Client: The target is a hemerythrin-like metal-binding protein: MALMVWNDKFSVGVKELDDHHKKLVALVNELHDAMKVGKTKEIMDDIIARLTDYTKFHFLAEEKYMVKYSYPQYTQHKLEHDKFTEKVLQFQKDLKDGKFAISMEIMTFLKDWLINHISGSDKKYGPFFNEHGLK

The starting nanobody, with both chains numbered sequentially: QVQLVESGGGLVQAGGSLRLSCAASGYISGIDFMGWFRQAPGKEREGVAAMNDEYEIMLYADSVKGRFTISRDKGKNTVYLQMDSLKPEDTATYYCAALESRTYEEGYYQWGQGTQVTVSS

Modelled complex:
């Protein structure tokens, strides 16, 4: 059973960004599935690396539109992105160091952060982007 | 603040079994997972088993896989470690642990006082 199930209430009203969010959900579910079945550390490290890379790509896409349209809350939104990035870098170090149960900490953080960010901060930009013609 | 109380330690012959219990009380909101660590004399504390019931995940150290089982009692804040096929190298002080998650800061472990497990030849 998937840890996270996409539904339309997660939509931010911009198709490209919704597609990014769906991919992020799928990557978190991939990590969860790997943990439940006990996949190797190498496989979990790969999933985490791909999730990290895709998240950076996604943040740049959001920030590009925010700069293009002069989104009033850009600085606050980017701060959330920067703090996420900082936390993930610490997690990657802990993973390399072999910290016990670090994969469980990573899972909890990713799920909670993604849900809260998409449903909170990302939802706020939807109407603004739509008014500027981005749908 | 969560408080953790271990019980169930003791002396047992190799090949035997013990069941450790950890009762959690106090403020439990924000606990990411609960689990067991152990420390033998002269060694660093090491993780043994951990679980998160919400995500249906249980983790075990390689040295105890297939012999130890972590579980939780429904309706109670009690976590168990069933230890079967015990070996002398399992001799250690066993600590119940709870990890309190912090969004952007390092998580914080809360520890029980420990219970001694001694496995004789």
């Amino acid at each position: 059973m998937a840890l996270m199930v996409w539904n339309d209430k997660f939509s931010v009203g911009v198709k490209e960004l919704d597609d990014h969010h769906k991919k992020l959900v799928a990557l978190v579910n991939e990590l969860h599935d790997a943990m439940k079945v006990g996949k190797t550390k190498e496989i979990m490290d790969d999933i985490i690396a791909r999730l990290t890379d895709y998240t950076k790509f996604h943040f740049l896409a959001e920030e590009k539109y925010m700069v293009k349209y002069s989104y009033p809350q850009y600085t606050q939104h980017k701060l959330e992105h920067d703090k996420f990035t900082e936390k993930v870098l610490q997690f990657q170090k802990d993973l390399k160091d072999g910290k016990f149960a670090i994969s469980m900490e990573i899972m909890t953080f990713l799920k909670d952060w993604l849900i809260n960010h998409i449903s909170g901060s990302d939802k706020k930009y939807g109407p603004f982007f739509n008014e500027h013609g981005l749908k | 603040q969560v408080q953790l109380v271990e019980s169930g330690g003791g002396l047992v012959q190799a090949g035997g079994s013990l069941r450790l219990s950890c009762a959690a009380s106090g403020y439990i909101s924000g606990i990411d997972f609960m689990g067991w660590f152990r420390q033998a004399p002269g060694k660093e504390r090491e993780g043994v088993a951990a679980m998160n019931d919400e995500y249906e995940i249980m983790l075990y150290a390689d040295s105890v896989k297939g012999r130890f089982t972590i579980s939780r009692d429904k309706g109670k804040n009690t976590v168990y470690l069933q230890m079967d096929s015990l070996k002398p190298e399992d001799t250690a002080t066993y600590y119940c642990a709870a990890l309190e998650s912090r969004t952007y800061e390092e998580g914080y472990y809360q520890w029980g006082q420990g219970t001694q497990v001694t496995v004789s030849s």

Nothing here has been measured; all structures and effects on binding are computed predictions.

What does E105F do to the binder?

Consultant: Predicted affinity falls sharply. The binder's E105, in CDR3, hydrogen-bonds to target K87 through its backbone, and with phenylalanine the complex cannot be placed reliably. Phenylalanine could in principle keep a backbone bond, so its bulk or the lost charge may be what upsets the loop.

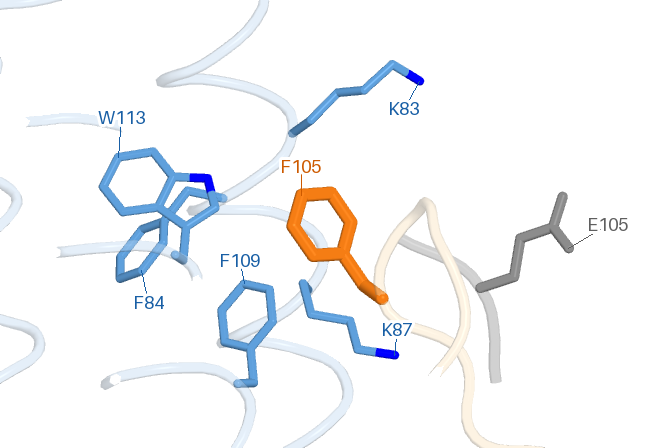
E105F overlaid on the earlier pose near target K87, F109 and W113, with the old side chain gray, the new one orange and target residues blue. Each close-up shows one of several predicted models, with close polar atoms joined by dashes; only those that persist from model to model count as bonds in the text.

Client: How about D32G+I57W+Y104R?

Consultant: Predicted affinity falls. In CDR1, glycine gives up D32's hydrogen bond to target T108, while in CDR3 arginine loses Y104's hold on target K83 and W113. The tryptophan in CDR2 keeps I57's contacts with target H32, M35 and M104 and reaches K36 and M107, but the binder shifts. No single edit can be blamed.

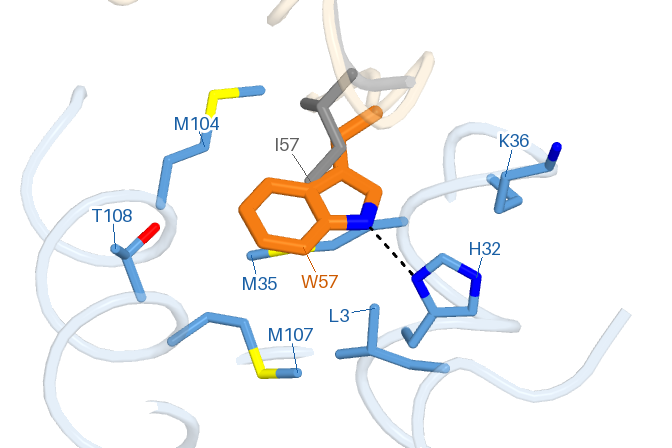
I57W among target H32, M35, K36, M104 and M107.

Client: And E56L+T103H+E106W?

Consultant: A steep fall in predicted affinity, with no dependable binding arrangement. The binder's E56 and E106 form salt bridges with target K36 and K99, which neither leucine nor tryptophan can replace. Its T103 only grazes the target. Losing both charge pairs is a plausible cause, though the histidine may contribute.

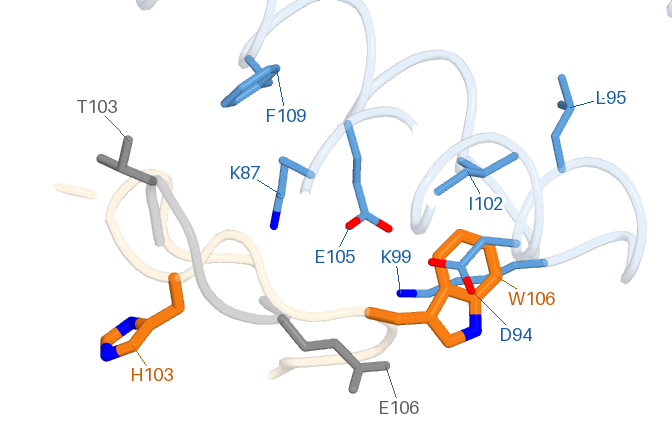
E106W and T103H overlaid on the earlier pose, near target K87, K99 and F109.

Client: What comes of F33I+R102L+Y104L?

Consultant: Predicted affinity falls. The binder's I33 keeps target M104 but trades A101 for E105, and L102 reaches target T108. L104 lies against target K83, F109 and W113 but has no hydroxyl to preserve tyrosine's hydrogen bond to W113. The new nonpolar contacts apparently do not make up for what is lost.

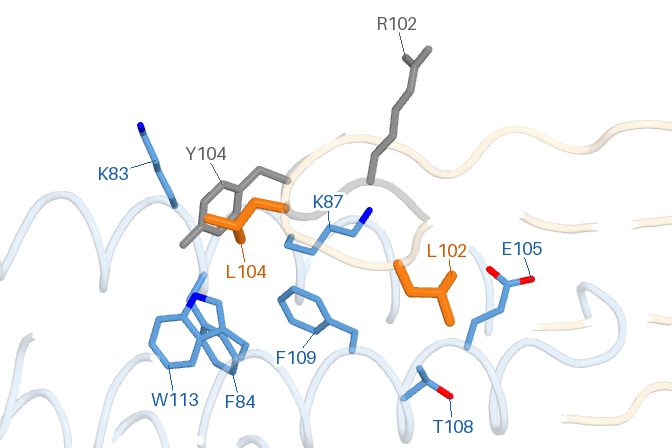
Y104L and R102L beside target K83, T108, F109 and W113.

Client: What about L99V alone?

Consultant: Predicted affinity falls a long way. The binder's L99, in CDR3, rests against target E105, which the shorter valine no longer holds. Further along, binder Y104 loses target K83 and its hydrogen bond to W113, and the backbone bond to target K87 goes too. This suggests that position 99 helps set the loop's placement.

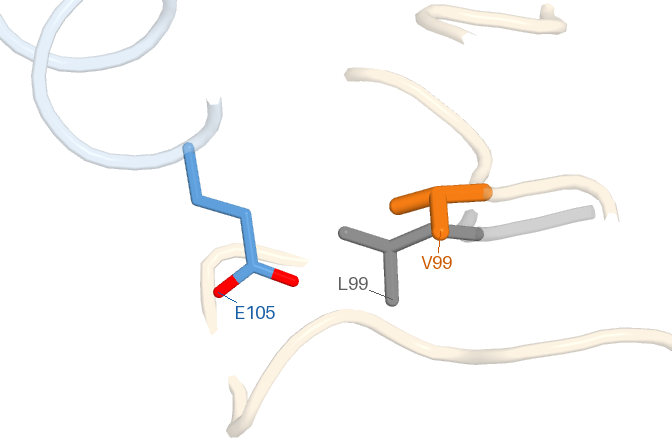
L99V next to target E105.

Client: How does D32Y+A50Y+Y104F fare?

Consultant: Predicted affinity falls heavily, and the docking becomes uncertain. The candidate removes the binder groups that hydrogen-bond to target T108 and W113. It also puts a large ring at position 50 in CDR2, where alanine sits against target F100. Crowding there is possible, but the effects cannot be separated.

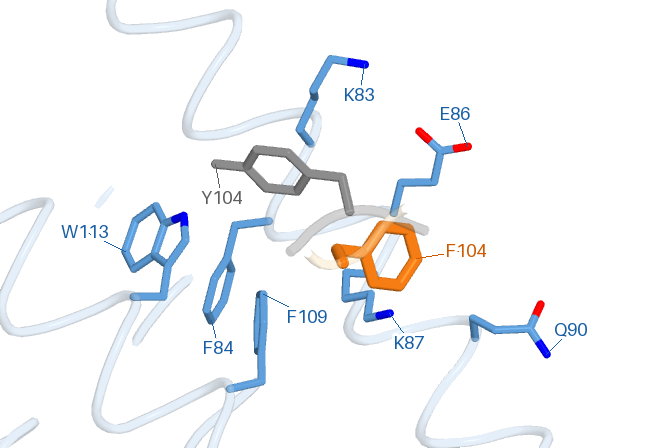
Y104F overlaid on the earlier pose, near target K83, K87 and W113.

Client: What happens with T103V?

Consultant: There is a fall in predicted affinity. Threonine only brushes target K87 and F109; valine, similar in shape but without the hydroxyl, meets target N116 as the binder shifts. The binder's F33, F37 and N52 lose target A101, F100 and M104, respectively, which seems to outweigh the contacts gained.

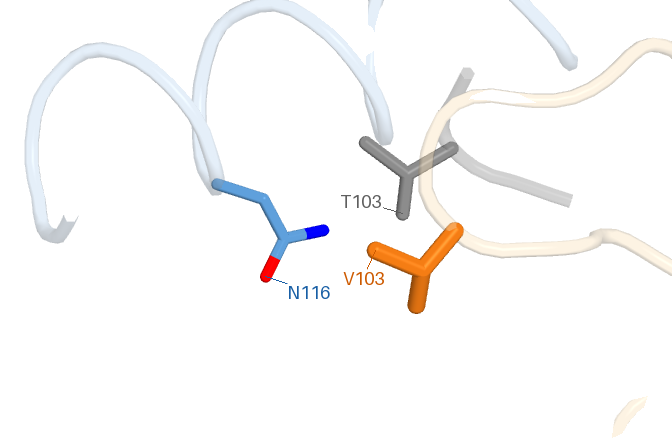
T103V beside target N116, with the old binder overlaid on the new pose.

Client: And Y109L?

Consultant: Predicted affinity falls sharply, leaving no trustworthy arrangement of the pair. The binder's Y109, in CDR3, has only glancing contact with target F100 and E105, too little to explain such a loss. Its ring might support the loop's shape.

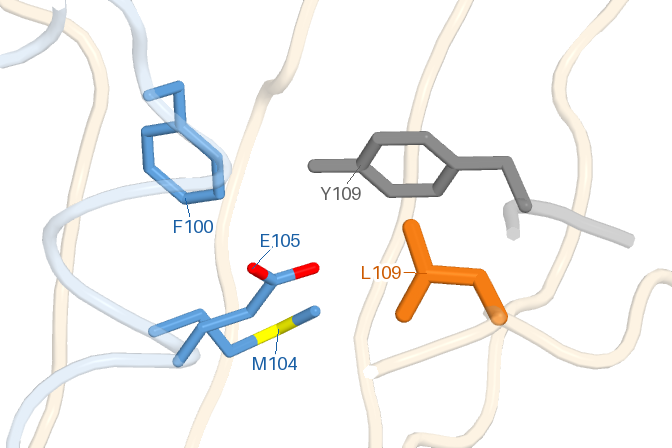
Y109L near target F100, M104 and E105.

Client: What does F33L+N52V+L99H give?

Consultant: A large fall in predicted affinity, again without a reliable complex. The binder's F33 and N52 both lean on target M104, F33 also covers A101, and L99 meets target E105. Reshaping all three may spoil the fit to this short stretch of the target.

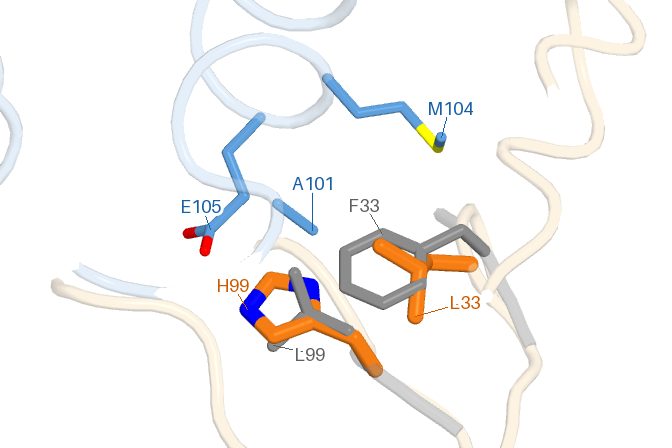
F33L and L99H overlaid on the earlier pose, near target A101, M104 and E105.

Client: What if the edit is Y109H?

Consultant: Predicted affinity falls steeply, and the binder's placement is unresolved. Histidine keeps an aromatic ring near target F100 and E105, but a smaller, more polar one. As leucine also fares badly, tyrosine's size or hydroxyl probably matters more than its faint contacts suggest.

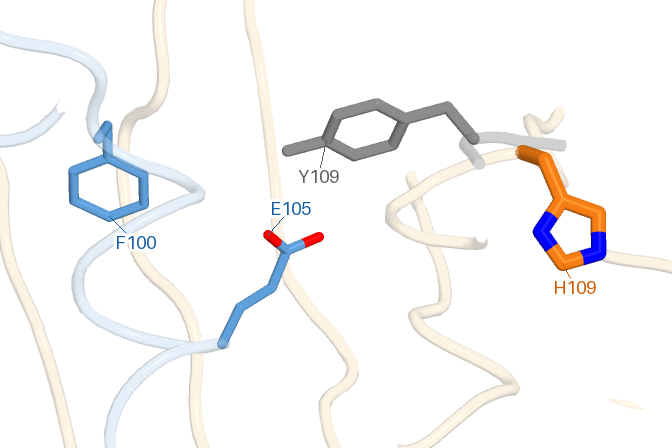
Y109H near target F100 and E105.

Client: And T103A?

Consultant: Predicted affinity falls. Alanine makes no lasting contact, and the binder's hydrogen bonds from D32 to target T108 and from Y104 to target W113 disappear, although Y109 gains one to target E105. Both alanine and valine lack threonine's hydroxyl, so that group may help organize CDR3.

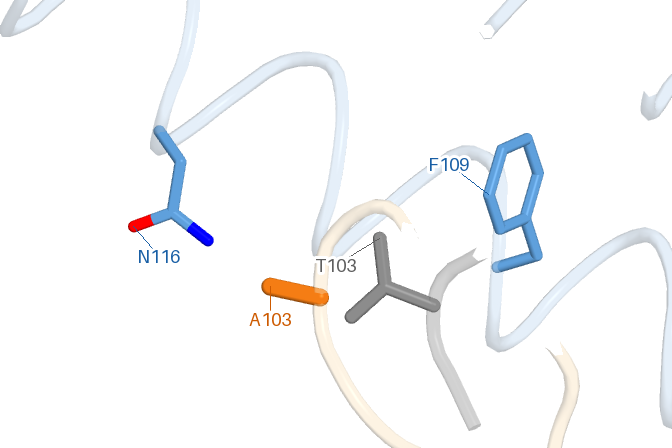
T103A near target F109 and N116.

Client: What does Y55L do?

Consultant: Predicted affinity rises, and this candidate replaces the starting design as the running best. In CDR2, tyrosine touches target L3, M107, T108 and K111. Leucine keeps just the nonpolar pair, L3 and M107, plus the backbone hydrogen bond to target H32. A compact aliphatic side chain seems to suit that greasy patch better, despite touching less.

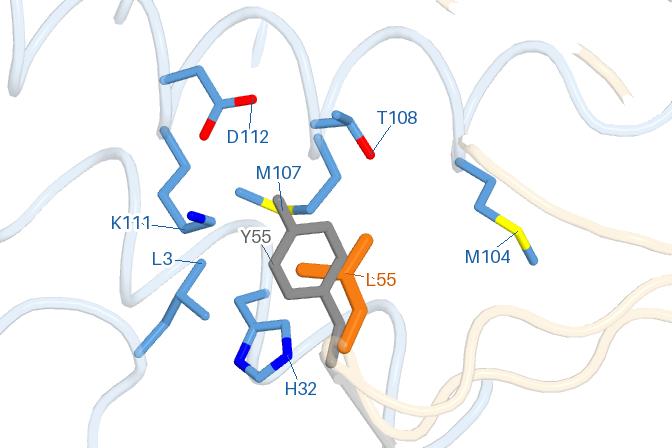
Y55L among target L3, H32, M107, T108 and K111.

Client: What about R102I on top of that?

Consultant: Predicted affinity falls relative to the running best. The binder's R102 only skims target K87, and isoleucine finds no consistent partner. The contacts do not explain the loss, though a nonpolar side chain may be poorly suited to an exposed loop position.

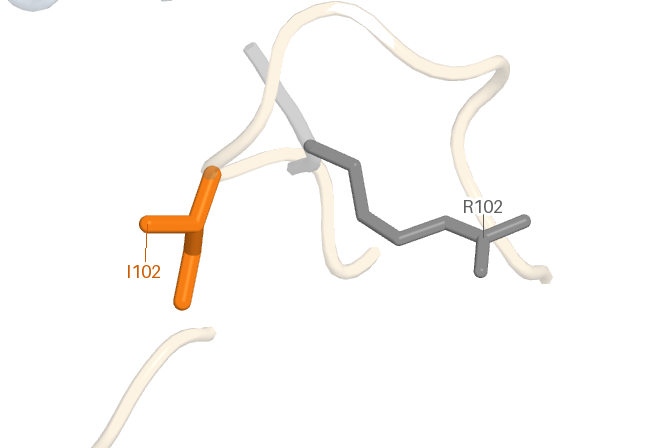
R102I with the old binder overlaid on the new pose, and no target residue close enough to be drawn.

Client: How does A50Y+I57F+L99F turn out?

Consultant: The fall in predicted affinity is large, and no credible docking emerges. Aromatic rings replace the binder's A50 against target F100, I57 against target H32, M35 and M104, and L99 against target E105. They may overfill the interface. Both candidates containing A50Y fare very badly, but neither isolates it.

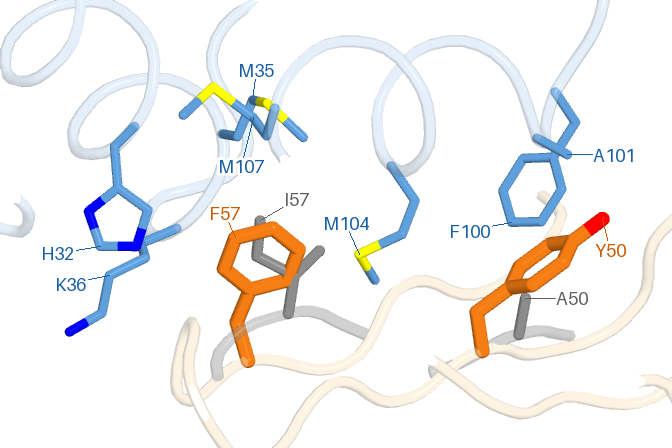
I57F and A50Y near target H32, M35, F100 and M104.

Client: And D32R+E56D+L99Y?

Consultant: Predicted affinity rises, so all three edits join Y55L in the running best. The binder's R32 gives up aspartate's hydrogen bond to target T108 but stays against it and forms a salt bridge with target D112. The shorter D56 keeps the bridge to target K36 and nestles against that lysine. Y99 retains target E105.

Elsewhere, binder F33 gains target E105 and A50 gains target M104. There are apparent costs: binder E54 comes near the like-charged target D112, and CDR3 loses target K83 and hydrogen bonds to W113 and K87. The new charge pair is an appealing explanation, but the gain belongs to the set.

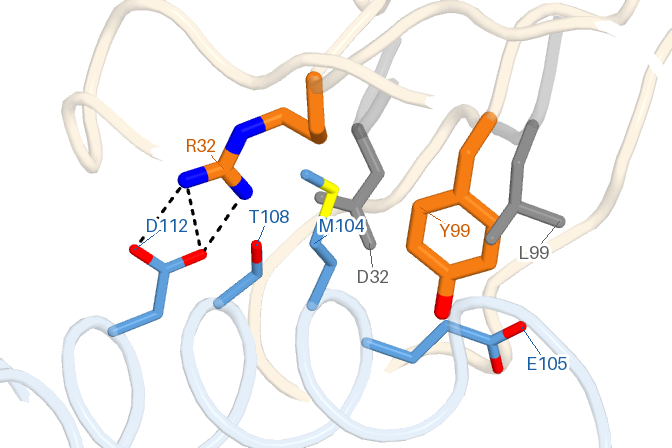
D32R and L99Y beside target M104, E105, T108 and D112.

Client: What is the effect of N52S?

Consultant: Predicted affinity rises, and the edit is carried into the running best. Like asparagine, serine touches target M104 from CDR2. The binder's L55 now reaches that methionine too, while a few other contacts lapse, including binder L59 with target F100. The smaller side chain may let the loop settle more closely around the methionine.

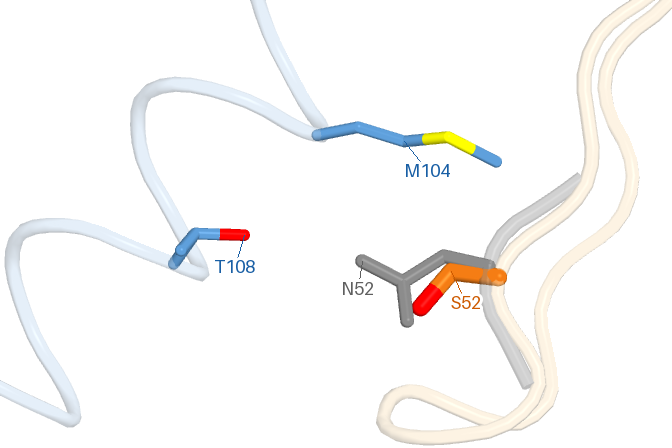
N52S beside target M104 and T108.

Client: How about L59M?

Consultant: Predicted affinity is essentially unchanged, so leucine stays. Methionine keeps this CDR2 position's contacts with target A101 and M104 and adds F100. Either nonpolar side chain seems adequate, and the extra contact brings no clear benefit.

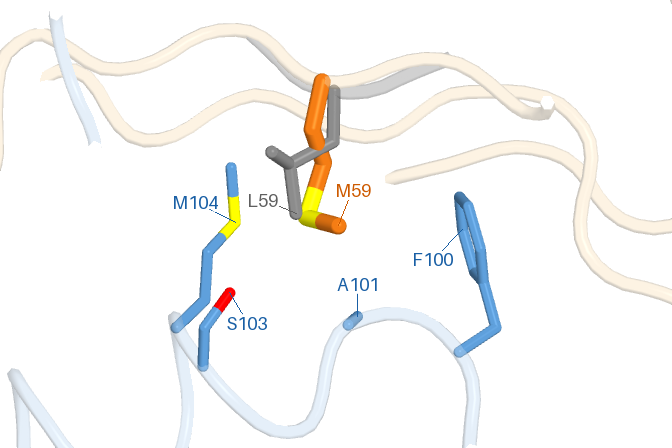
L59M near target F100, A101 and M104.

Client: And M58Y?

Consultant: Predicted affinity holds about level, and the running best keeps its methionine. Either side chain at this CDR2 position hardly reaches target M104, which may be why the swap matters little. The binder's L59 regains target F100 and Y104 regains target N116, without evident gain.

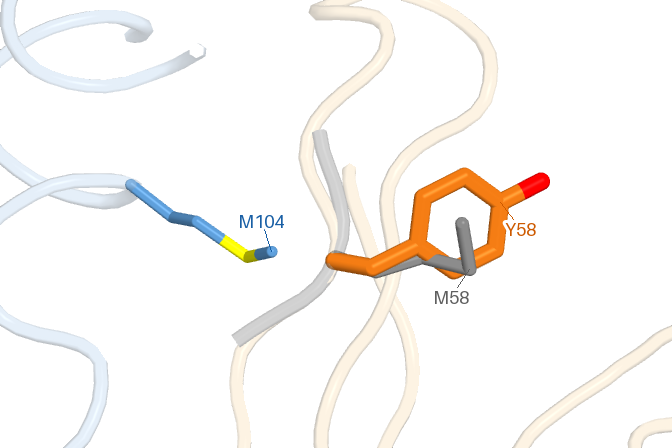
M58Y near target M104.

Client: Which design is best overall?

Consultant: The one carrying D32R+N52S+Y55L+E56D+L99Y. Its predicted affinity is far above the starting design's, and its interface is modelled with confidence.

Its sequence is: QVQLVESGGGLVQAGGSLRLSCAASGYISGIRFMGWFRQAPGKEREGVAAMSDELDIMLYADSVKGRFTISRDKGKNTVYLQMDSLKPEDTATYYCAAYESRTYEEGYYQWGQGTQVTVSS

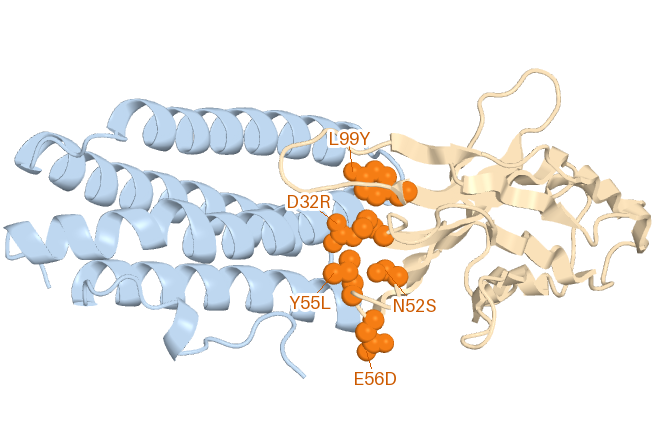
The whole final complex, with the target pale blue, the binder pale orange and side chains that differ from the start as orange spheres.

Client: What does this target want from a binder?

Consultant: The predictions favor a close, largely nonpolar fit around target M104 and neighboring F100, A101 and M107. On the binder, that means aromatic F33 and framework F37, small A50 and S52, and aliphatic L55, I57 and L59, with methionine tolerated at 59. The single edits at 52 and 55 give the clearest lesson: a smaller side chain can fit better.

Around that core, they favor complementary charges: binder R32 with target D112, and binder E54, D56 and E106 with target K111, K36 and K87, respectively. In CDR3, the best design sets Y99 and Y109 against target E105, Y104 against target W113, and T103 in a hydrogen bond with target N116.

They argue against valine at binder position 99, phenylalanine at 105, isoleucine at 102, and replacing T103 or Y109, even though those two initially make little contact. Adding bulk at 50 and 57 or removing the acidic side chains at 56 and 106 also looks risky, although that evidence comes only from combined edits.